The surface that the binder covered on 3-methyl-2-oxobutanoate hydroxymethyltransferase from Flavobacterium comprised a helix, the loop following it and several neighbouring strands, where hydrophobic side chains lay among serines and asparagines. The binder was a 113-residue nanobody (VHH). All structures were computed, and every reported effect rested on a model's assessment of the interface, not on measurement.

Target sequence: MKKLFFVFFLVTNVIRAQEIEPKNVIENFFNGFHKKDTLALRATTHKDIVMQSVAKTKEGNKVTTESFSNFLKSIKSLPENLVFEERILDYKVQSDGLLAHVWTPYEFYVNGNLSHKGTNSFTLVKEKEQWVIIHIIDTRMR

Starting binder sequence: DVQLQASGGGSVQAGGSLRLSCVASQNIDSSVFLGWYRQVPGSQRERVALIAGTSIYYAGSVEGRFTISRDNAKNSIYLQMNNLKPEDSAVYYCRAMFGFDYWGQGTQVTVSS

Residues were numbered sequentially along each chain, without an antibody numbering scheme. Each variant was made from the incumbent, the best design up to that point, and compared with it. A replacement was carried forward only where stated.

The first variant carried Phe33Val in CDR1, where the phenylalanine had rested against target Leu78 and Leu82. Applied to this binder, the replacement was predicted to be highly detrimental to binding. The variant could not be placed on the target with confidence, so no new contacts could be assigned. Valine was probably too short to cover the two leucines as the ring had done.

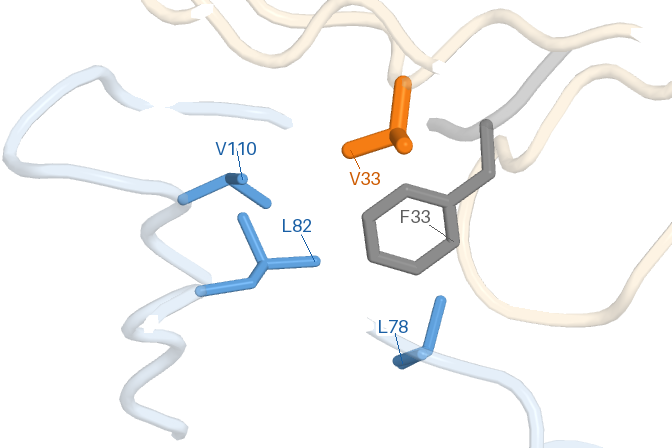
Binder Phe33Val is shown with the old side chain in gray, the new one in orange, and target Leu78, Leu82 and Val110 in blue. Dashes in these pictures mark polar contacts in a single prediction; only those that persist from model to model count as bonds in the text.

Thr54Arg replaced a CDR2 threonine that had hydrogen-bonded to target Asn113. The prediction: a better binder, which became the incumbent. Arginine kept the hydrogen bond and also packed against Asn113. Elsewhere, binder Tyr37 gained packing and a hydrogen bond with target Ser77, and binder Met97 met target Leu78. The benefit may have come from the longer side chain or from these accompanying adjustments.

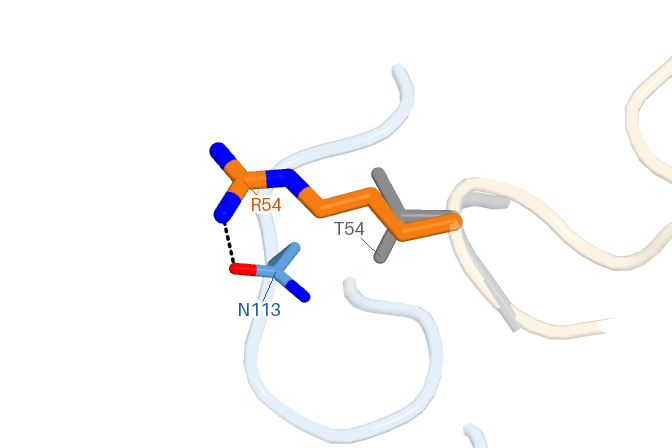
Binder Thr54Arg is shown beside target Asn113.

In CDR3, Met97Phe replaced the methionine that now lay against target Leu78. The replacement was a predicted gain for binding, and it joined Arg54 in the incumbent. Phenylalanine contacted both Ser74 and Leu78 of the target, suggesting that a broad, rigid ring suited the end of the helix better than a flexible chain. New hydrogen bonds linked the binder's Gly99 backbone to target Thr64 and its Asp101 to target Asn70, while binder Tyr37 left target Ser77 and binder Phe33 left target Val110.

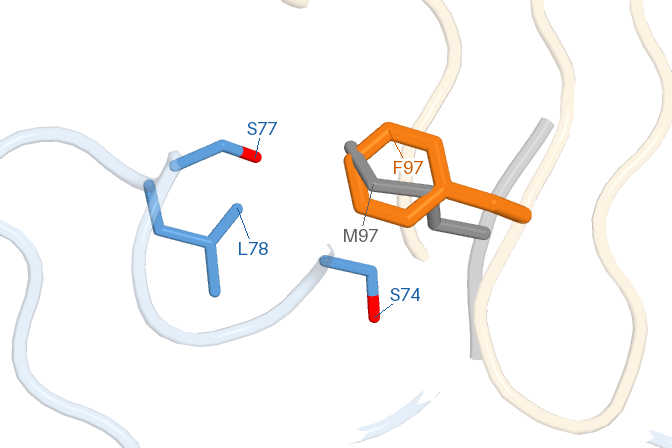
Binder Met97Phe is shown with target Ser74, Ser77 and Leu78.

Tyr57Leu altered a CDR2 residue that had packed against target Pro79 and Leu82 and hydrogen-bonded to target Asn111. Our model suggested that the replacement severely hindered recognition of the target. Leucine only grazed Pro79, and binder Arg70 came close to the like-charged target Arg142. Hydrophobicity alone was apparently insufficient at a position where tyrosine had supplied both a flat ring and a polar tip.

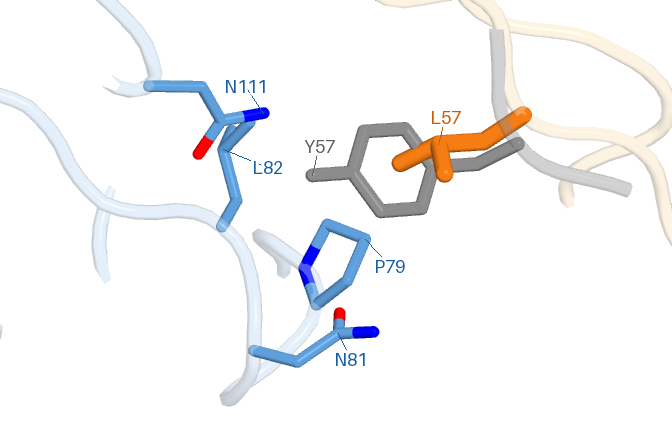
Binder Tyr57Leu is shown with target Pro79, Asn81, Leu82 and Asn111.

Gly53Thr added a side chain at a CDR2 position that had made marginal contact with target Val110. Versus the incumbent, the variant was predicted to bind far worse. Threonine did pack against Val110, and binder Tyr37 and Arg95 formed hydrogen bonds to the target helix. However, binder Phe97 lost target Ser74 and Leu78, and binder Phe98 lost the target's own Phe33. The added bulk may have altered how the nanobody sat, at the expense of CDR3 packing.

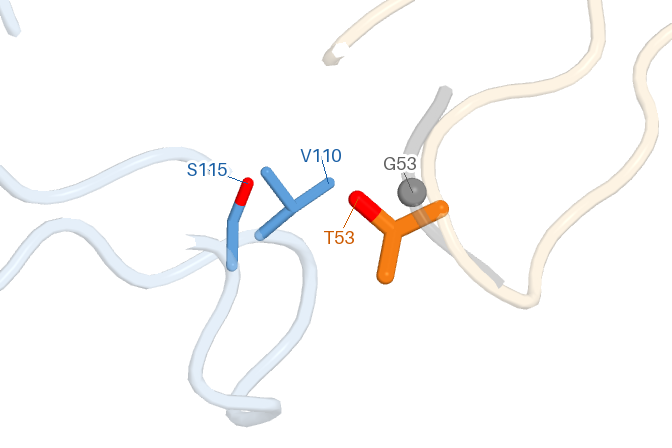
Binder Gly53Thr is shown with target Val110 and Ser115.

Tyr102Ile replaced a CDR3 tyrosine that had only brushed target Thr64. In this binder, the replacement was predicted to be roughly neutral for binding, and it was not kept. Isoleucine had no persistent target contact, consistent with a peripheral position. The hydrogen bonds from binder Gly99 to target Thr64 and from binder Asp101 to target Asn70 disappeared. Either they mattered little, or new contacts of binder Gln26 with target Thr57 and binder Arg95 with target Ser74 compensated.

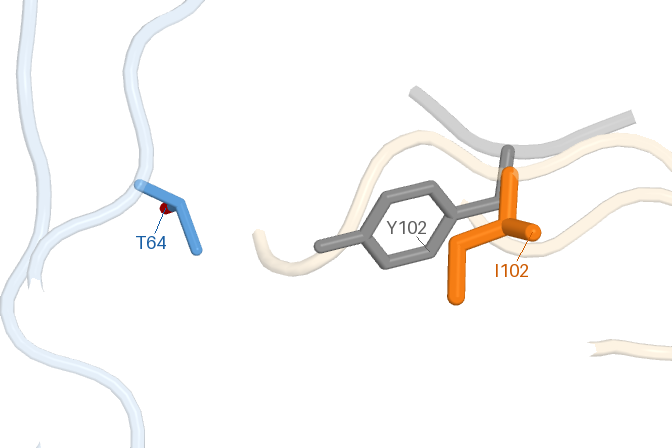
Binder Tyr102Ile is shown beside target Thr64.

Asp101Asn removed the charge from a CDR3 residue that had hydrogen-bonded to target Asn70 while lying near the like-charged target Glu66. The replacement was a large predicted loss for binding. Asparagine bonded to target Ser74 instead, and the backbone bond from binder Gly99 to target Thr64 was lost. Any relief of repulsion was apparently outweighed. The carboxylate may have helped to organize CDR3, although the contacts did not explain the size of the effect.

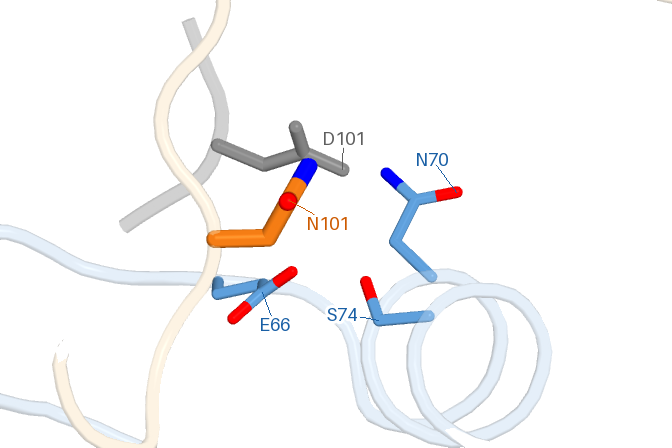
Binder Asp101Asn is shown with target Glu66, Asn70 and Ser74.

Ala52Gly deleted a CDR2 methyl group that had sat against target Leu82. The model indicated that this strongly impaired recognition. Glycine made only glancing contact with target Val110 and Asn111, and the CDR3 hydrogen bonds to target Thr64 and Asn70 were lost. The methyl probably filled a small space beside Leu82, and glycine may also have loosened the CDR2 backbone.

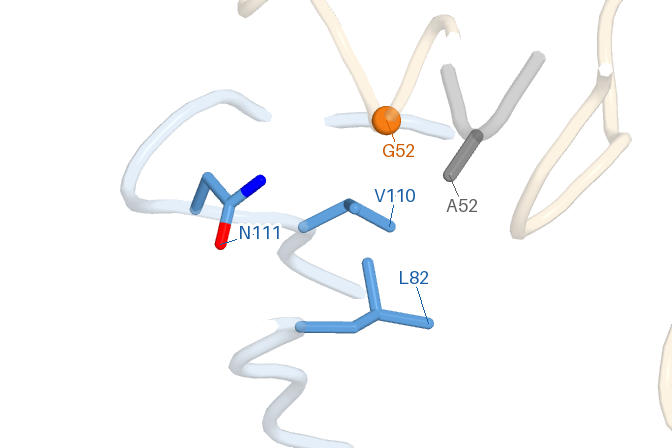
Binder Ala52Gly is shown with target Leu82, Val110 and Asn111.

Phe33Tyr added a hydroxyl to the CDR1 ring that had covered target Leu78 and Leu82. Relative to the incumbent, the variant was expected to bind far worse. As with valine, no reliable arrangement of the complex emerged. Burying a hydroxyl without a partner is costly, so the two results together suggested a site that needed a sizeable side chain with a nonpolar tip.

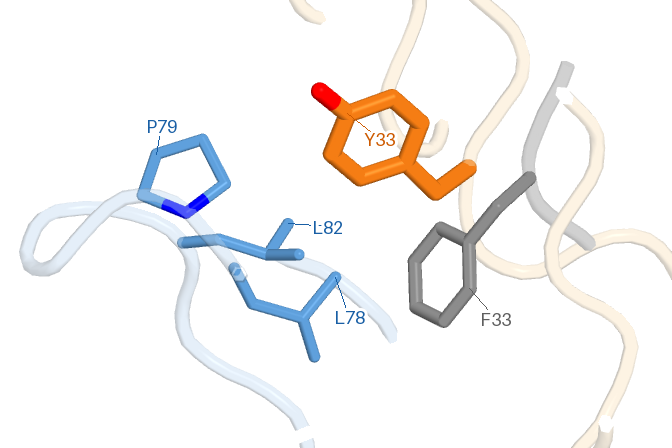
Binder Phe33Tyr is shown with target Leu78, Pro79 and Leu82.

Tyr57Glu put an acid in place of the CDR2 tyrosine that had engaged target Pro79, Leu82 and Asn111. Applied to the incumbent, it was predicted to be very damaging to binding. Glutamate hydrogen-bonded to target Asn81, and the nanobody shifted. Binder Arg47, Ala52 and Ser55 lost their respective contacts with target Ser77, Leu82 and Asn111, while binder Gln26 and Asn27 reached target Ala55 and Lys56. Taken with the leucine variant, this implied that tyrosine helped anchor CDR2 on the target loop.

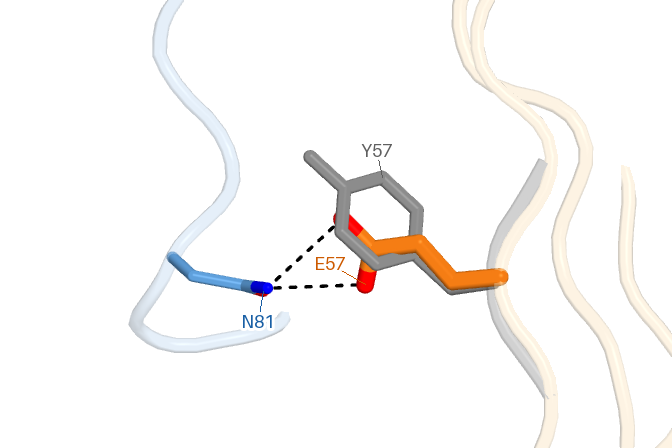
Binder Tyr57Glu is shown near target Asn81, with the old binder laid onto the new pose.

Gly99Glu changed a CDR3 glycine whose backbone had hydrogen-bonded to target Ser53 and Thr64. The computed result: a worse binder. Glutamate hydrogen-bonded to Ser53 and packed against it and target Arg140, but the Thr64 bond was gone, as was that between binder Asp101 and target Asn70. A side chain here may have kept the loop backbone from settling against the target strands, even with an opposite charge nearby.

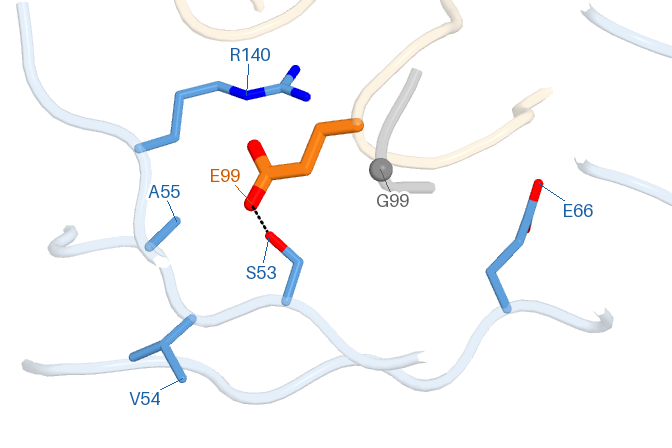
Binder Gly99Glu is shown with target Ser53, Val54, Ala55, Glu66 and Arg140.

Arg54Ser shortened the CDR2 arginine, which in the incumbent had packed against target Asn113. The replacement was about binding-neutral in the model, and arginine was retained. Serine hydrogen-bonded to Asn113, much as the original threonine had. Neither length nor positive charge therefore seemed necessary in this background, and the local contacts left the earlier advantage of arginine over threonine unexplained.

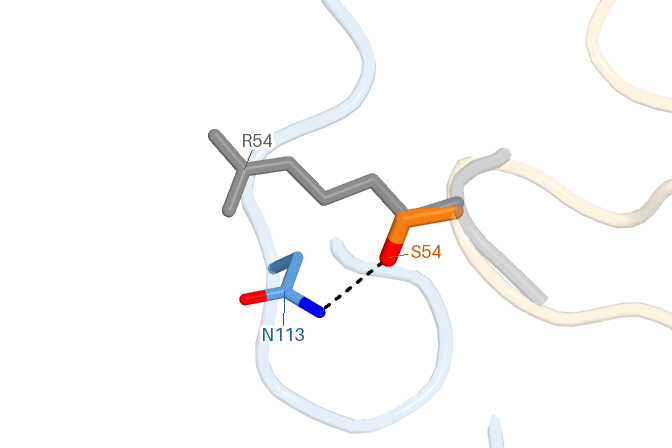
Binder Arg54Ser is shown beside target Asn113.

Gly99Leu placed a hydrophobic side chain on the CDR3 backbone that had bonded to target Ser53 and Thr64. Our model suggested that it hindered recognition of the target. Leucine packed against target Met51 and Phe71, but both backbone hydrogen bonds were lost. Since a charged and a nonpolar side chain had each added contacts and still fared worse, the position probably depended on the small size or conformational freedom of glycine.

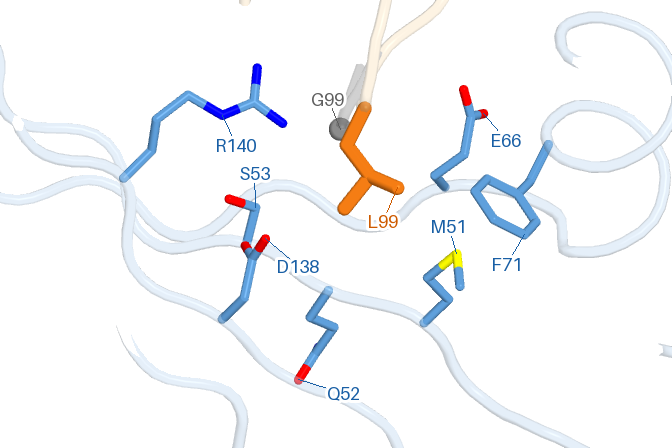
Binder Gly99Leu is shown with target residues including Met51, Ser53 and Phe71.

Phe97Leu exchanged the CDR3 ring lying on target Ser74 and Leu78 for a branched aliphatic group. Compared with the incumbent, the variant was predicted to bind far worse. Leucine touched the same two residues, but binder Phe98 lost target Phe108, and the CDR3 hydrogen bonds to target Thr64 and Asn70 disappeared. The ring may thus have helped to position the rest of the loop.

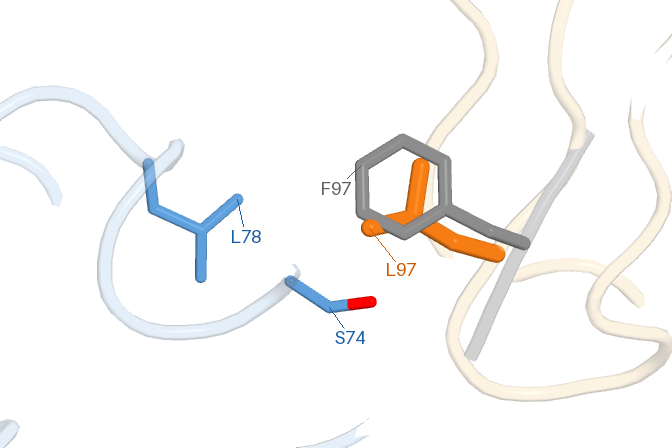
Binder Phe97Leu is shown with target Ser74 and Leu78.

Phe97Val put a smaller residue at the same contact with target Ser74 and Leu78. In this binder, the replacement was predicted to be detrimental to binding. Valine scarcely reached either residue, and binder Phe98 again lost target Phe108. The penalty was milder than with leucine, so size alone did not account for the series. New packing of binder Phe33 against target Phe108 and Val110, and of binder Ser31 against target His116, may have partly compensated.

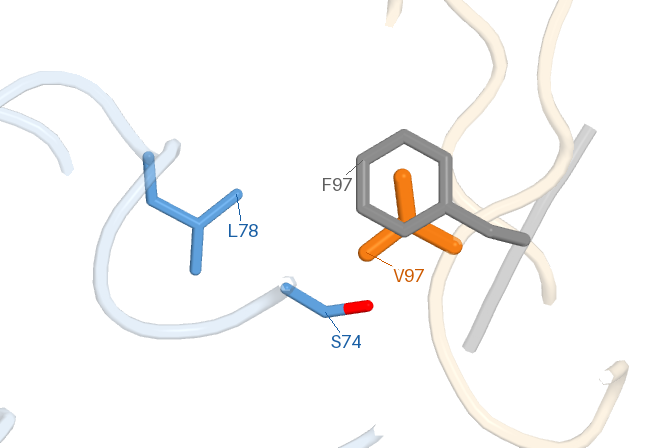
Binder Phe97Val is shown with target Ser74 and Leu78.

Val32Trp enlarged a CDR1 residue that had rested against target Phe108. The replacement was a large loss for predicted binding. Tryptophan found no stable target contact, binder Phe97 lost target Leu78, and binder Phe98 lost target Phe33 and Phe108. The indole was probably too large for the space that valine had occupied and disturbed the neighbouring CDR3 rings.

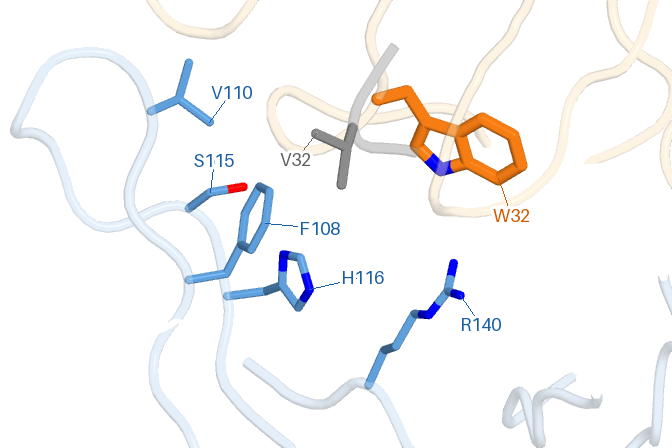
Binder Val32Trp is shown with target Phe108, Val110, Ser115, His116 and Arg140.

The best design overall carried Thr54Arg and Met97Phe. It was predicted to bind far better than the starting nanobody, and its interface was modelled with confidence.

Final binder sequence: DVQLQASGGGSVQAGGSLRLSCVASQNIDSSVFLGWYRQVPGSQRERVALIAGRSIYYAGSVEGRFTISRDNAKNSIYLQMNNLKPEDSAVYYCRAFFGFDYWGQGTQVTVSS

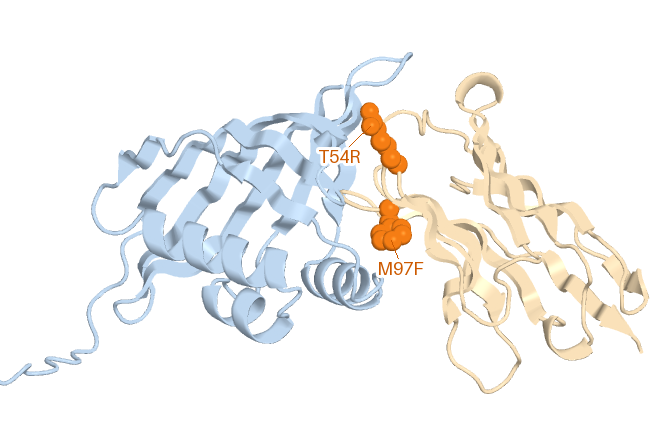
The whole final complex is shown with the target in pale blue, the binder in pale orange and the side chains that differ from the start as orange spheres.

The predictions favored a binder that covered target Leu78, Pro79 and Leu82 with closely fitted side chains: phenylalanine at binder positions 33 and 97, alanine at 52, and tyrosine at 57, which also bonded to target Asn111. Binder Arg47, Leu50, Ser55, Phe98 and Phe100 made further contacts but were not varied. Near the target strands, the model preferred compact residues, namely valine at binder position 32 and glycine at 53 and 99. It also preferred aspartate to asparagine at 101, despite the nearby target Glu66. Binder position 54 accepted arginine or serine, and 102 accepted tyrosine or isoleucine. The changes to avoid, according to the predictions, were removing the rings at 33, 57 or 97, adding a hydroxyl at 33, trimming the methyl at 52, neutralizing 101, and adding bulk at 32, 53 or 99, even where the larger residue made new contacts of its own.